The target is a cysteine-rich CPCC domain-containing protein from Micromonosporaceae. Its binding site consists of a short helix and the loops around it.

Target sequence: MPIGECHGRLASVIEQSLDCCPCCAYRTGCTTCPVCFWTDDGQRDADAGAVAGGPNGDISLSDAQLNFAIYGASHPRYVDVVRPPRSDELP

Starting binder, a 125-residue nanobody: DVQLVESGGGLVQPGGSLRLSCAASGFSVGETNMGWFRQAPGKEREFIGAIVPVTDRIYYAVSEKGRFTISRDNSKNTLYLQMNSLRPEDTAVYYCAALEDLGNARLRPEDIDYWGQGTLVTVSS

In silico complex, binder last:
Amino acid sequence: MPIGECHGRLASVIEQSLDCCPCCAYRTGCTTCPVCFWTDDGQRDADAGAVAGGPNGDISLSDAQLNFAIYGASHPRYVDVVRPPRSDELP
Amino acid sequence: DVQLVESGGGLVQPGGSLRLSCAASGFSVGETNMGWFRQAPGKEREFIGAIVPVTDRIYYAVSEKGRFTISRDNSKNTLYLQMNSLRPEDTAVYYCAALEDLGNARLRPEDIDYWGQGTLVTVSS
Repeated sequence: MPIGECHGRLASVIEQSLDCCPCCAYRTGCTTCPVCFWTDDGQRDADAGAVAGGPNGDISLSDAQLNFAIYGASHPRYVDVVRPPRSDELP
Repeated sequence: DVQLVESGGGLVQPGGSLRLSCAASGFSVGETNMGWFRQAPGKEREFIGAIVPVTDRIYYAVSEKGRFTISRDNSKNTLYLQMNSLRPEDTAVYYCAALEDLGNARLRPEDIDYWGQGTLVTVSS
């Protein structure tokens, strides 16, 4: 799978609310966001403080959001694998 | 010419509230990544929170969760920091900051393009 492009994304009007990454808010529409590297585990603002223990490890959504503001990625360890948003990914 | 001017600092009792203003000129607050930082005596400048207009996201440091609110008024070209439930450890000089790069939000002190002069907040009985 190429970095920066999503595979397996369904063309779905049913899941319209999932266009924006819950961490960085860009319209990446991926399970793992190429802009911030957050993996969508279903957390949203209401449970953003929870550590789910899945693909994001010990980091909560609120931690990832703060890391994105500071480092440009959901965790500092990902700063070298993420990319800036494309123009078609702006909200 | 870009300028950031903070105001609203002062002496406040523990548990009190204070609203800081950052009046901007030379750019539009509605189009610019902006944030608040503070620096207590003998400490490094600490991130409080930031607003990113392109995503309409506001980010807060974990320690400030629930007590501080960032807002803006585009008609006055002004950024605000509302501080509630103030504690003595909030005593610091508070700085407004702006970053012209609209890419990834990187509001580290070393990446900031413009700083205000700072406004002193003292929380003491």

Every structure and outcome here is computed, and none comes from a binding measurement. Residues are numbered sequentially along each chain, not by an antibody scheme.

At the start, binder framework residue F47, Y59 of CDR2 and part of CDR3 meet the target helix, Q65 to Y71. Binder V54, T55 and R57, also in CDR2, lie along the target's P22 to Y26 loop. Each variant is built on and compared with the baseline, the best design so far. All substitutions are in the binder.

T55L+R106K replaces a threonine resting against target A25, Y26 and P91, and an arginine that only grazes target A69 to G72. It yields a binder predicted to grip less firmly than the baseline. No reliable pose emerges to show which substitution is responsible.

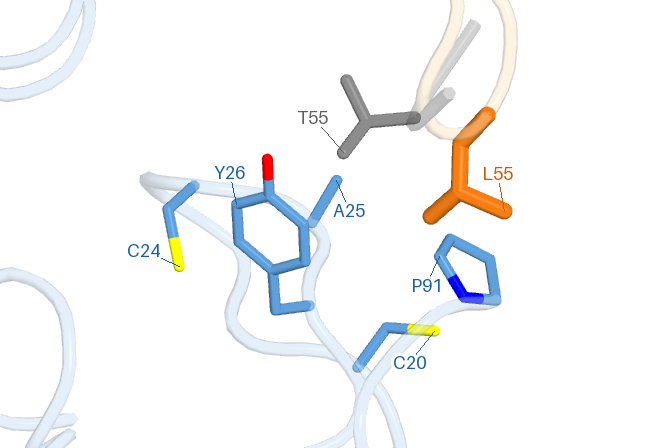
T55L is overlaid on the earlier design's pose near target C24, A25, Y26 and P91, with the old side chain gray, the new one orange and target residues blue. These views use one predicted model apiece and draw its polar contacts as dashes; the text follows the consensus of the predictions, so the two can differ.

R57T+A105F alters an arginine that touches target A25 and hydrogen-bonds to the backbone of P22 and C23, along with an alanine against target A69. The predicted effect on binding is detrimental. The variant cannot be placed with confidence, so lost hydrogen bonds and crowding at the helix are only possible explanations.

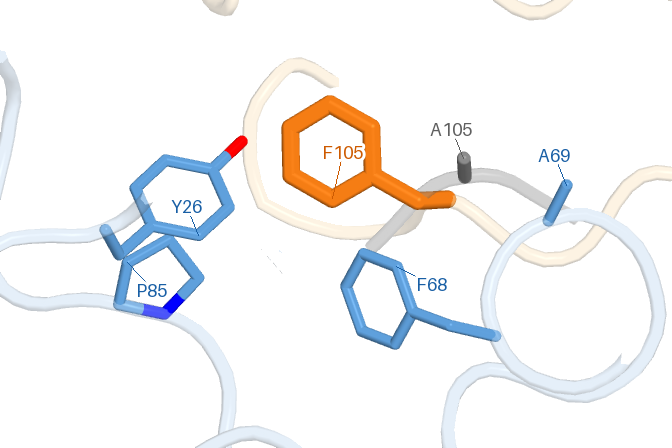
A105F is shown beside target Y26, F68, A69 and P85.

Y59L+R108Y changes two residues on the target helix: the tyrosine lies against Q65 and A69, the arginine against I70. The pair is predicted to destabilize the complex. Its modelled position is too uncertain to reveal why.

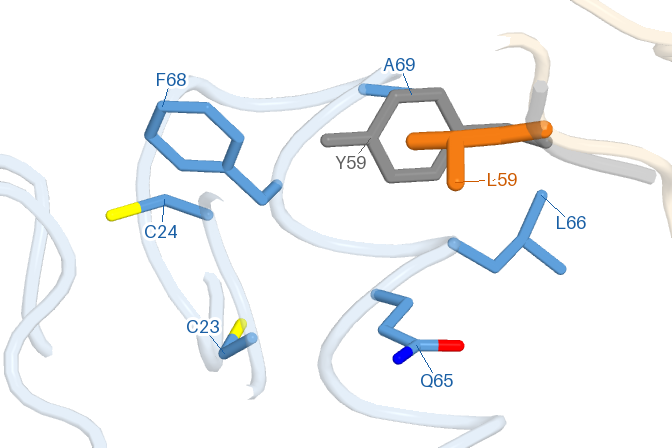
Y59L is shown with target Q65, L66, F68 and A69.

N104Q+A105P replaces an asparagine that touches target G72 and hydrogen-bonds to its backbone, and the alanine on target A69. This binder is predicted to engage the target far more tightly, and it becomes the baseline. Q104 keeps the G72 interactions, reaches target F68 and hydrogen-bonds to the backbone of target V35. P105 sits against F68 and A69 and forms a main-chain hydrogen bond with G72, while binder R57 loses its bond to target C23. Glutamine's longer reach and proline's stiffening of the loop may both help, but their contributions cannot be separated.

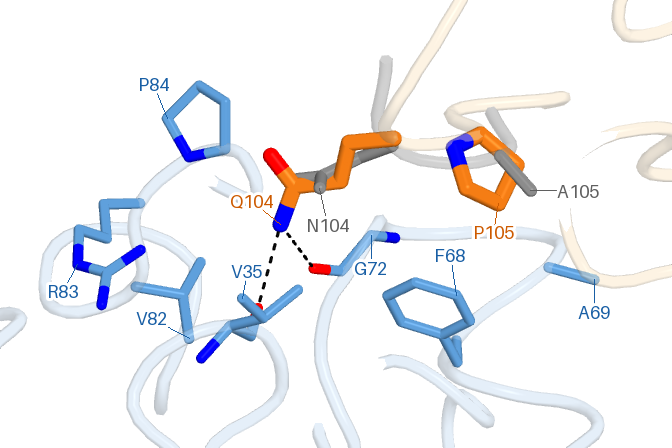
N104Q+A105P is shown among target V35, F68, A69, G72 and V82 to P84.

G103Y adds a side chain where glycine offers only a backbone hydrogen bond to target Y26. The resulting binder is predicted to grip more firmly, and the substitution is carried forward. Y103 keeps that bond and lies against target P85 and L90. Binder Q104 now meets target P84, giving up its F68 contact and its hydrogen bonds to V35 and G72. The gain probably comes from the ring covering nonpolar surface that glycine cannot reach.

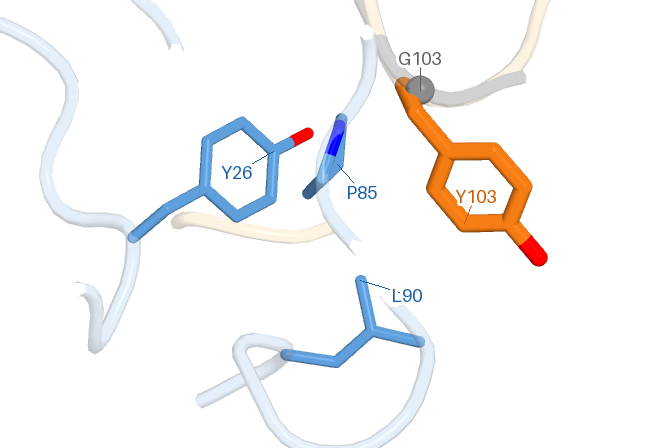
G103Y is shown with target Y26, P85 and L90.

R108I exchanges an arginine lying against target I70 and Y71 for a branched, nonpolar residue. The computed effect on binding is unfavorable. Isoleucine touches the same residues, so the contacts do not explain the loss. Arginine's charge may suit this net acidic target.

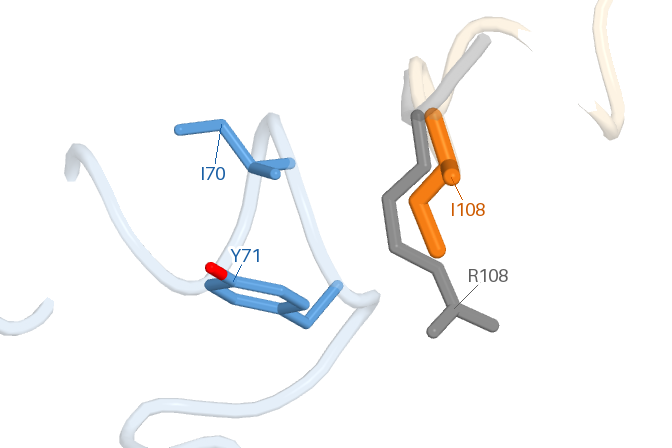
R108I is shown next to target I70 and Y71.

P105T+L107I replaces the proline that meets target F68, A69 and G72, and a leucine whose main chain hydrogen-bonds to those of target A69 and I70. The prediction is a less stable complex. T105 touches target Y26, F68 and P85 but lacks the G72 bond, and I107 retains only the bond to A69. Despite some new contacts elsewhere, binder V54 and Y103 lose their hold on target Y26, and binder F47 leaves target L66. Two beta-branched residues may distort CDR3, though neither is tested alone.

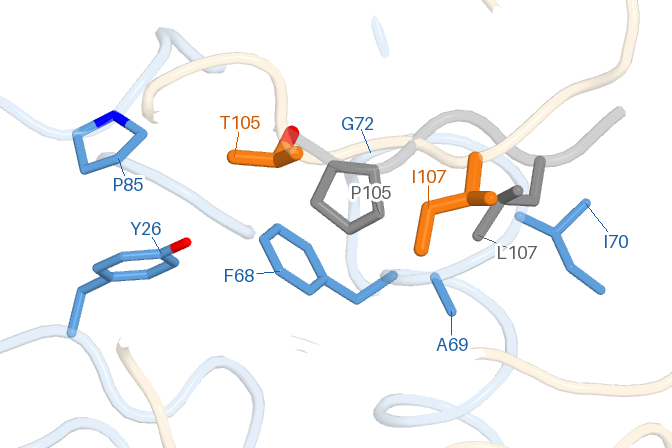
P105T+L107I is shown with target Y26, F68, A69, I70, G72 and P85.

R57W+R106L removes two arginines, one against target A25 and one skimming target A69 to G72 and V79. The variant is expected to engage the target far less tightly than the baseline. It has no dependable pose, and either the tryptophan's bulk or the lost positive charge could contribute.

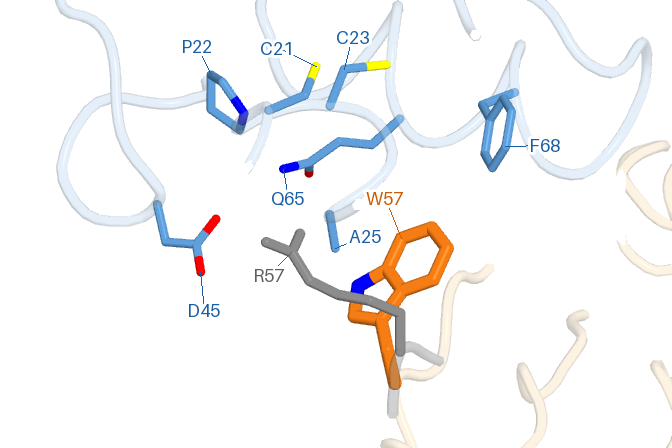
R57W is overlaid on the earlier design's pose near target P22, C23, A25, D45 and Q65.

T55L, now alone, replaces a threonine that touches target A25 and Y26 in this baseline. It yields a binder predicted to grip about as firmly, so the threonine stays. Leucine keeps both contacts and adds target P91, while neighboring CDR2 residues gain some contacts and lose others. This tolerance points to R106K as the likelier cause of the first variant's loss, although the baselines differ.

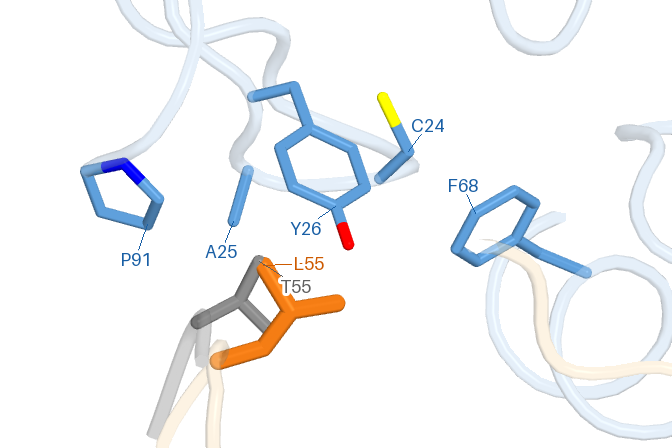
T55L is shown with target C24, A25, Y26, F68 and P91.

Y103D+R106K changes the tyrosine that covers target P85 and L90 and bonds to Y26, together with the lightly contacting arginine. The predicted effect is strongly detrimental. D103 retains the Y26 bond and P85 contact but not L90, and binder Q104 parts from target P84. A short, charged side chain plausibly suits this nonpolar patch poorly. K106 still only brushes the target, but it may share the blame.

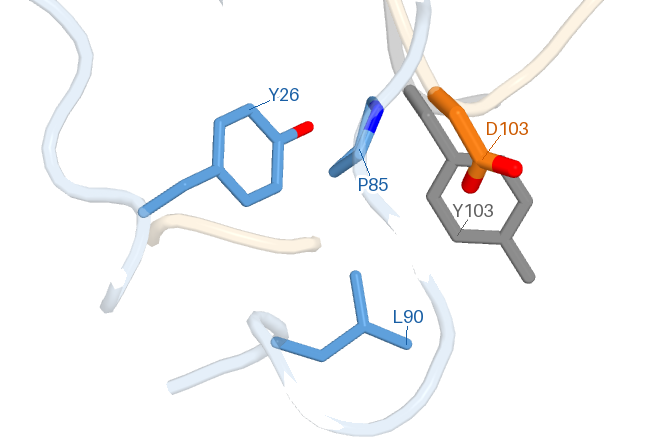
Y103D is shown beside target Y26, P85 and L90.

Y59V+Q104F replaces the tyrosine on target Q65 and A69 and the glutamine on target P84. The pair is computed to destabilize the complex greatly. V59 trades Q65 for L66, while F104 spreads across target V35, F68, G72 and V82 to P84. That broader contact does not account for the result. Losing the ring at 59 may outweigh it, or phenylalanine may fit poorly beside polar backbone groups.

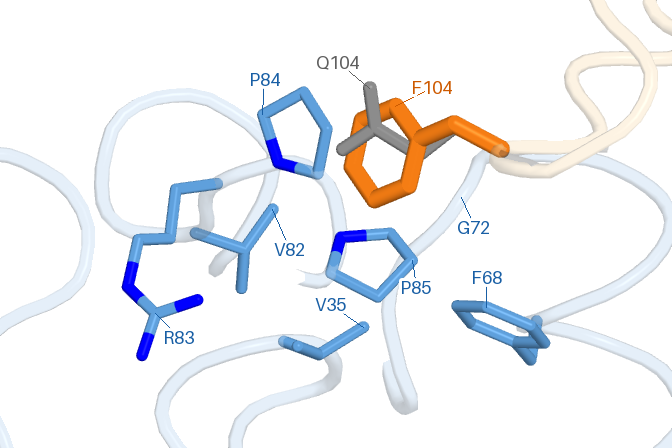
Q104F is shown among target V35, F68, G72 and V82 to P85.

Y59L+P105D alters the same tyrosine on the helix and the proline against target F68, A69 and G72. The binder bearing both is predicted to engage far less tightly than the baseline. Its placement is uncertain, but a carboxylate beside nonpolar F68 and A69 would probably be costly, and the leucine may add to the loss.

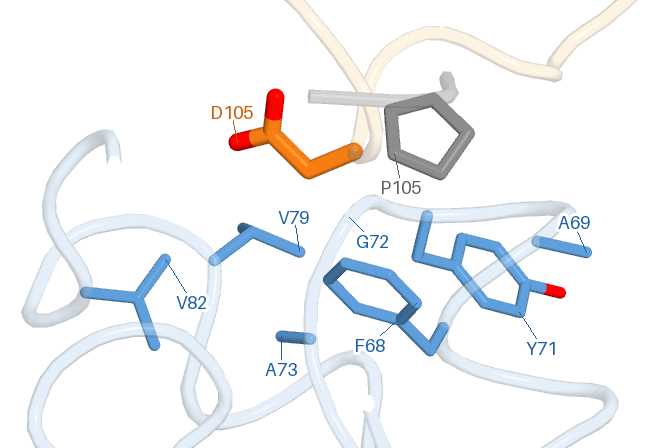
P105D is overlaid on the earlier design's pose near target F68, A69, Y71 and G72.

Y59T+P105L again replaces the tyrosine on target Q65 and A69 and the proline on target F68, A69 and G72. The modelled binder grips far less firmly than the baseline. L105 reproduces the proline's contacts, including the G72 bond, whereas T59 exchanges Q65 for L66. The cost may lie in the missing aromatic ring, a more flexible CDR3, or both.

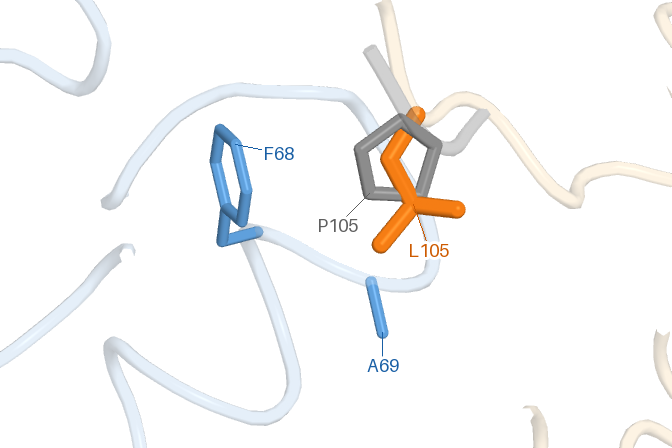
P105L is shown against target F68 and A69.

R57I changes only the arginine resting on target A25. The predicted effect on binding is detrimental. Isoleucine also rests on A25, leaving no explanation in the contacts. As at binder position 108, a longer-range attraction to the acidic target may be lost.

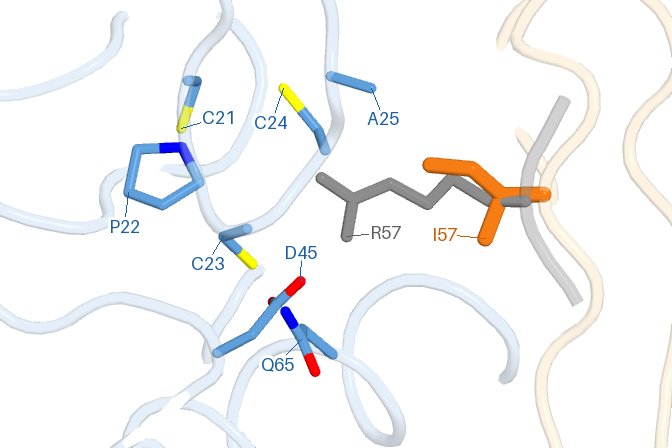
R57I is shown with target C21 to A25, D45 and Q65.

Y103W+P105W enlarges both the tyrosine at target Y26, P85 and L90 and the proline at target F68, A69 and G72. The computed outcome is a much less stable complex. No trustworthy pose is available, though two tryptophans so close together may be more than the site can accommodate.

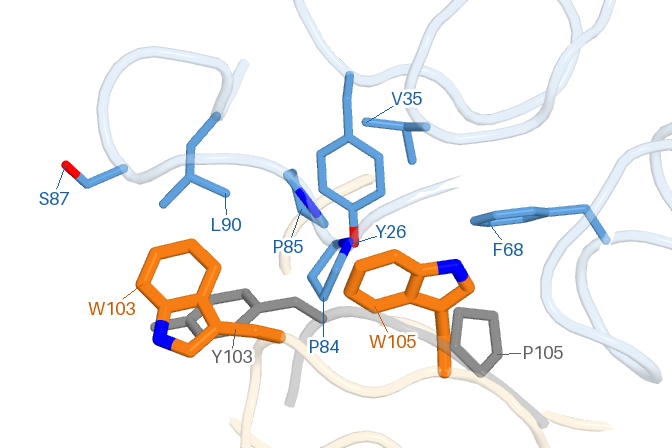
Y103W+P105W is shown among target Y26, V35, F68, P84, P85 and L90.

L107F replaces the leucine whose main chain bonds to target A69 and I70. This binder is predicted to engage the target more tightly than the baseline, and the substitution is kept. F107 preserves both hydrogen bonds and also presses against A69, as binder F47 now does. The ring probably fills space over the helix without disturbing the backbone.

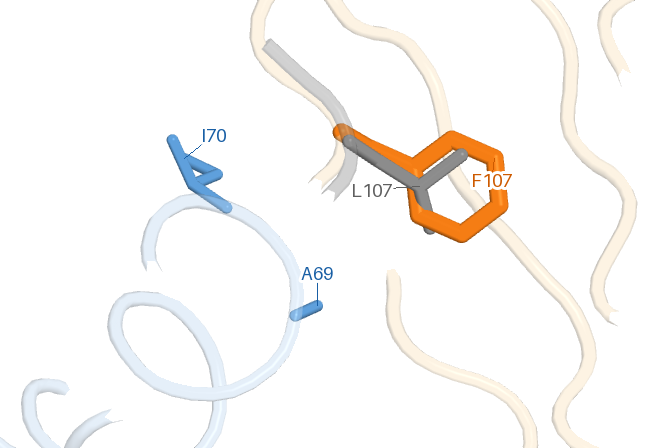
L107F is shown beside target A69 and I70.

The highest-ranked variant is G103Y+N104Q+A105P+L107F. It is predicted to bind far better than the start, and its interface is modelled with confidence.

Final sequence: DVQLVESGGGLVQPGGSLRLSCAASGFSVGETNMGWFRQAPGKEREFIGAIVPVTDRIYYAVSEKGRFTISRDNSKNTLYLQMNSLRPEDTAVYYCAALEDLYQPRFRPEDIDYWGQGTLVTVSS

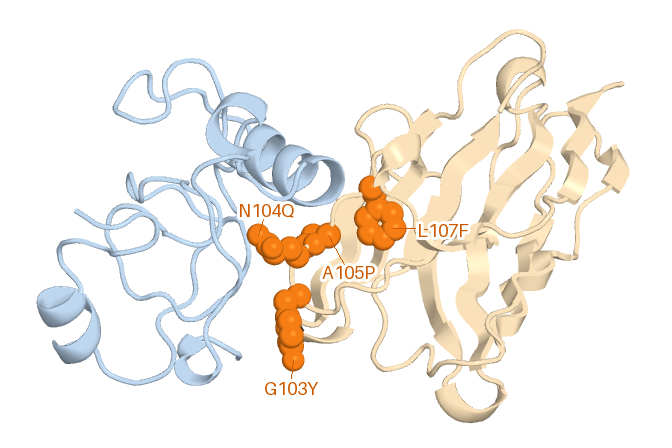
The whole final complex is shown with the target pale blue, the binder pale orange and the side chains that differ from the start as orange spheres.

The predictions favor a binder whose CDR3 hydrogen-bonds through its backbone to target Y26, A69, I70 and G72 while covering the nonpolar surface nearby. The clearest side-chain preferences, each tested alone, are tyrosine at 103 over target P85 and L90, and phenylalanine at 107 against target A69. Glutamine at 104 and proline at 105 are favored as a pair. Binder F47 and Y59 complete the cover of the helix, and position 55 accepts threonine or leucine. Arginine is preferred to isoleucine at both 57 and 108, even though the contacts look alike.

The predictions disfavor every variant that shrinks Y59, replaces P105 or alters R106, as well as those with aspartate or tryptophan at 103 or phenylalanine at 104. All of these changes come with a second substitution, so they are reasons for caution rather than individual verdicts. Extra contacts alone are a poor guide: the favored designs add nonpolar coverage while keeping the arginines and the CDR3 main-chain hydrogen bonds.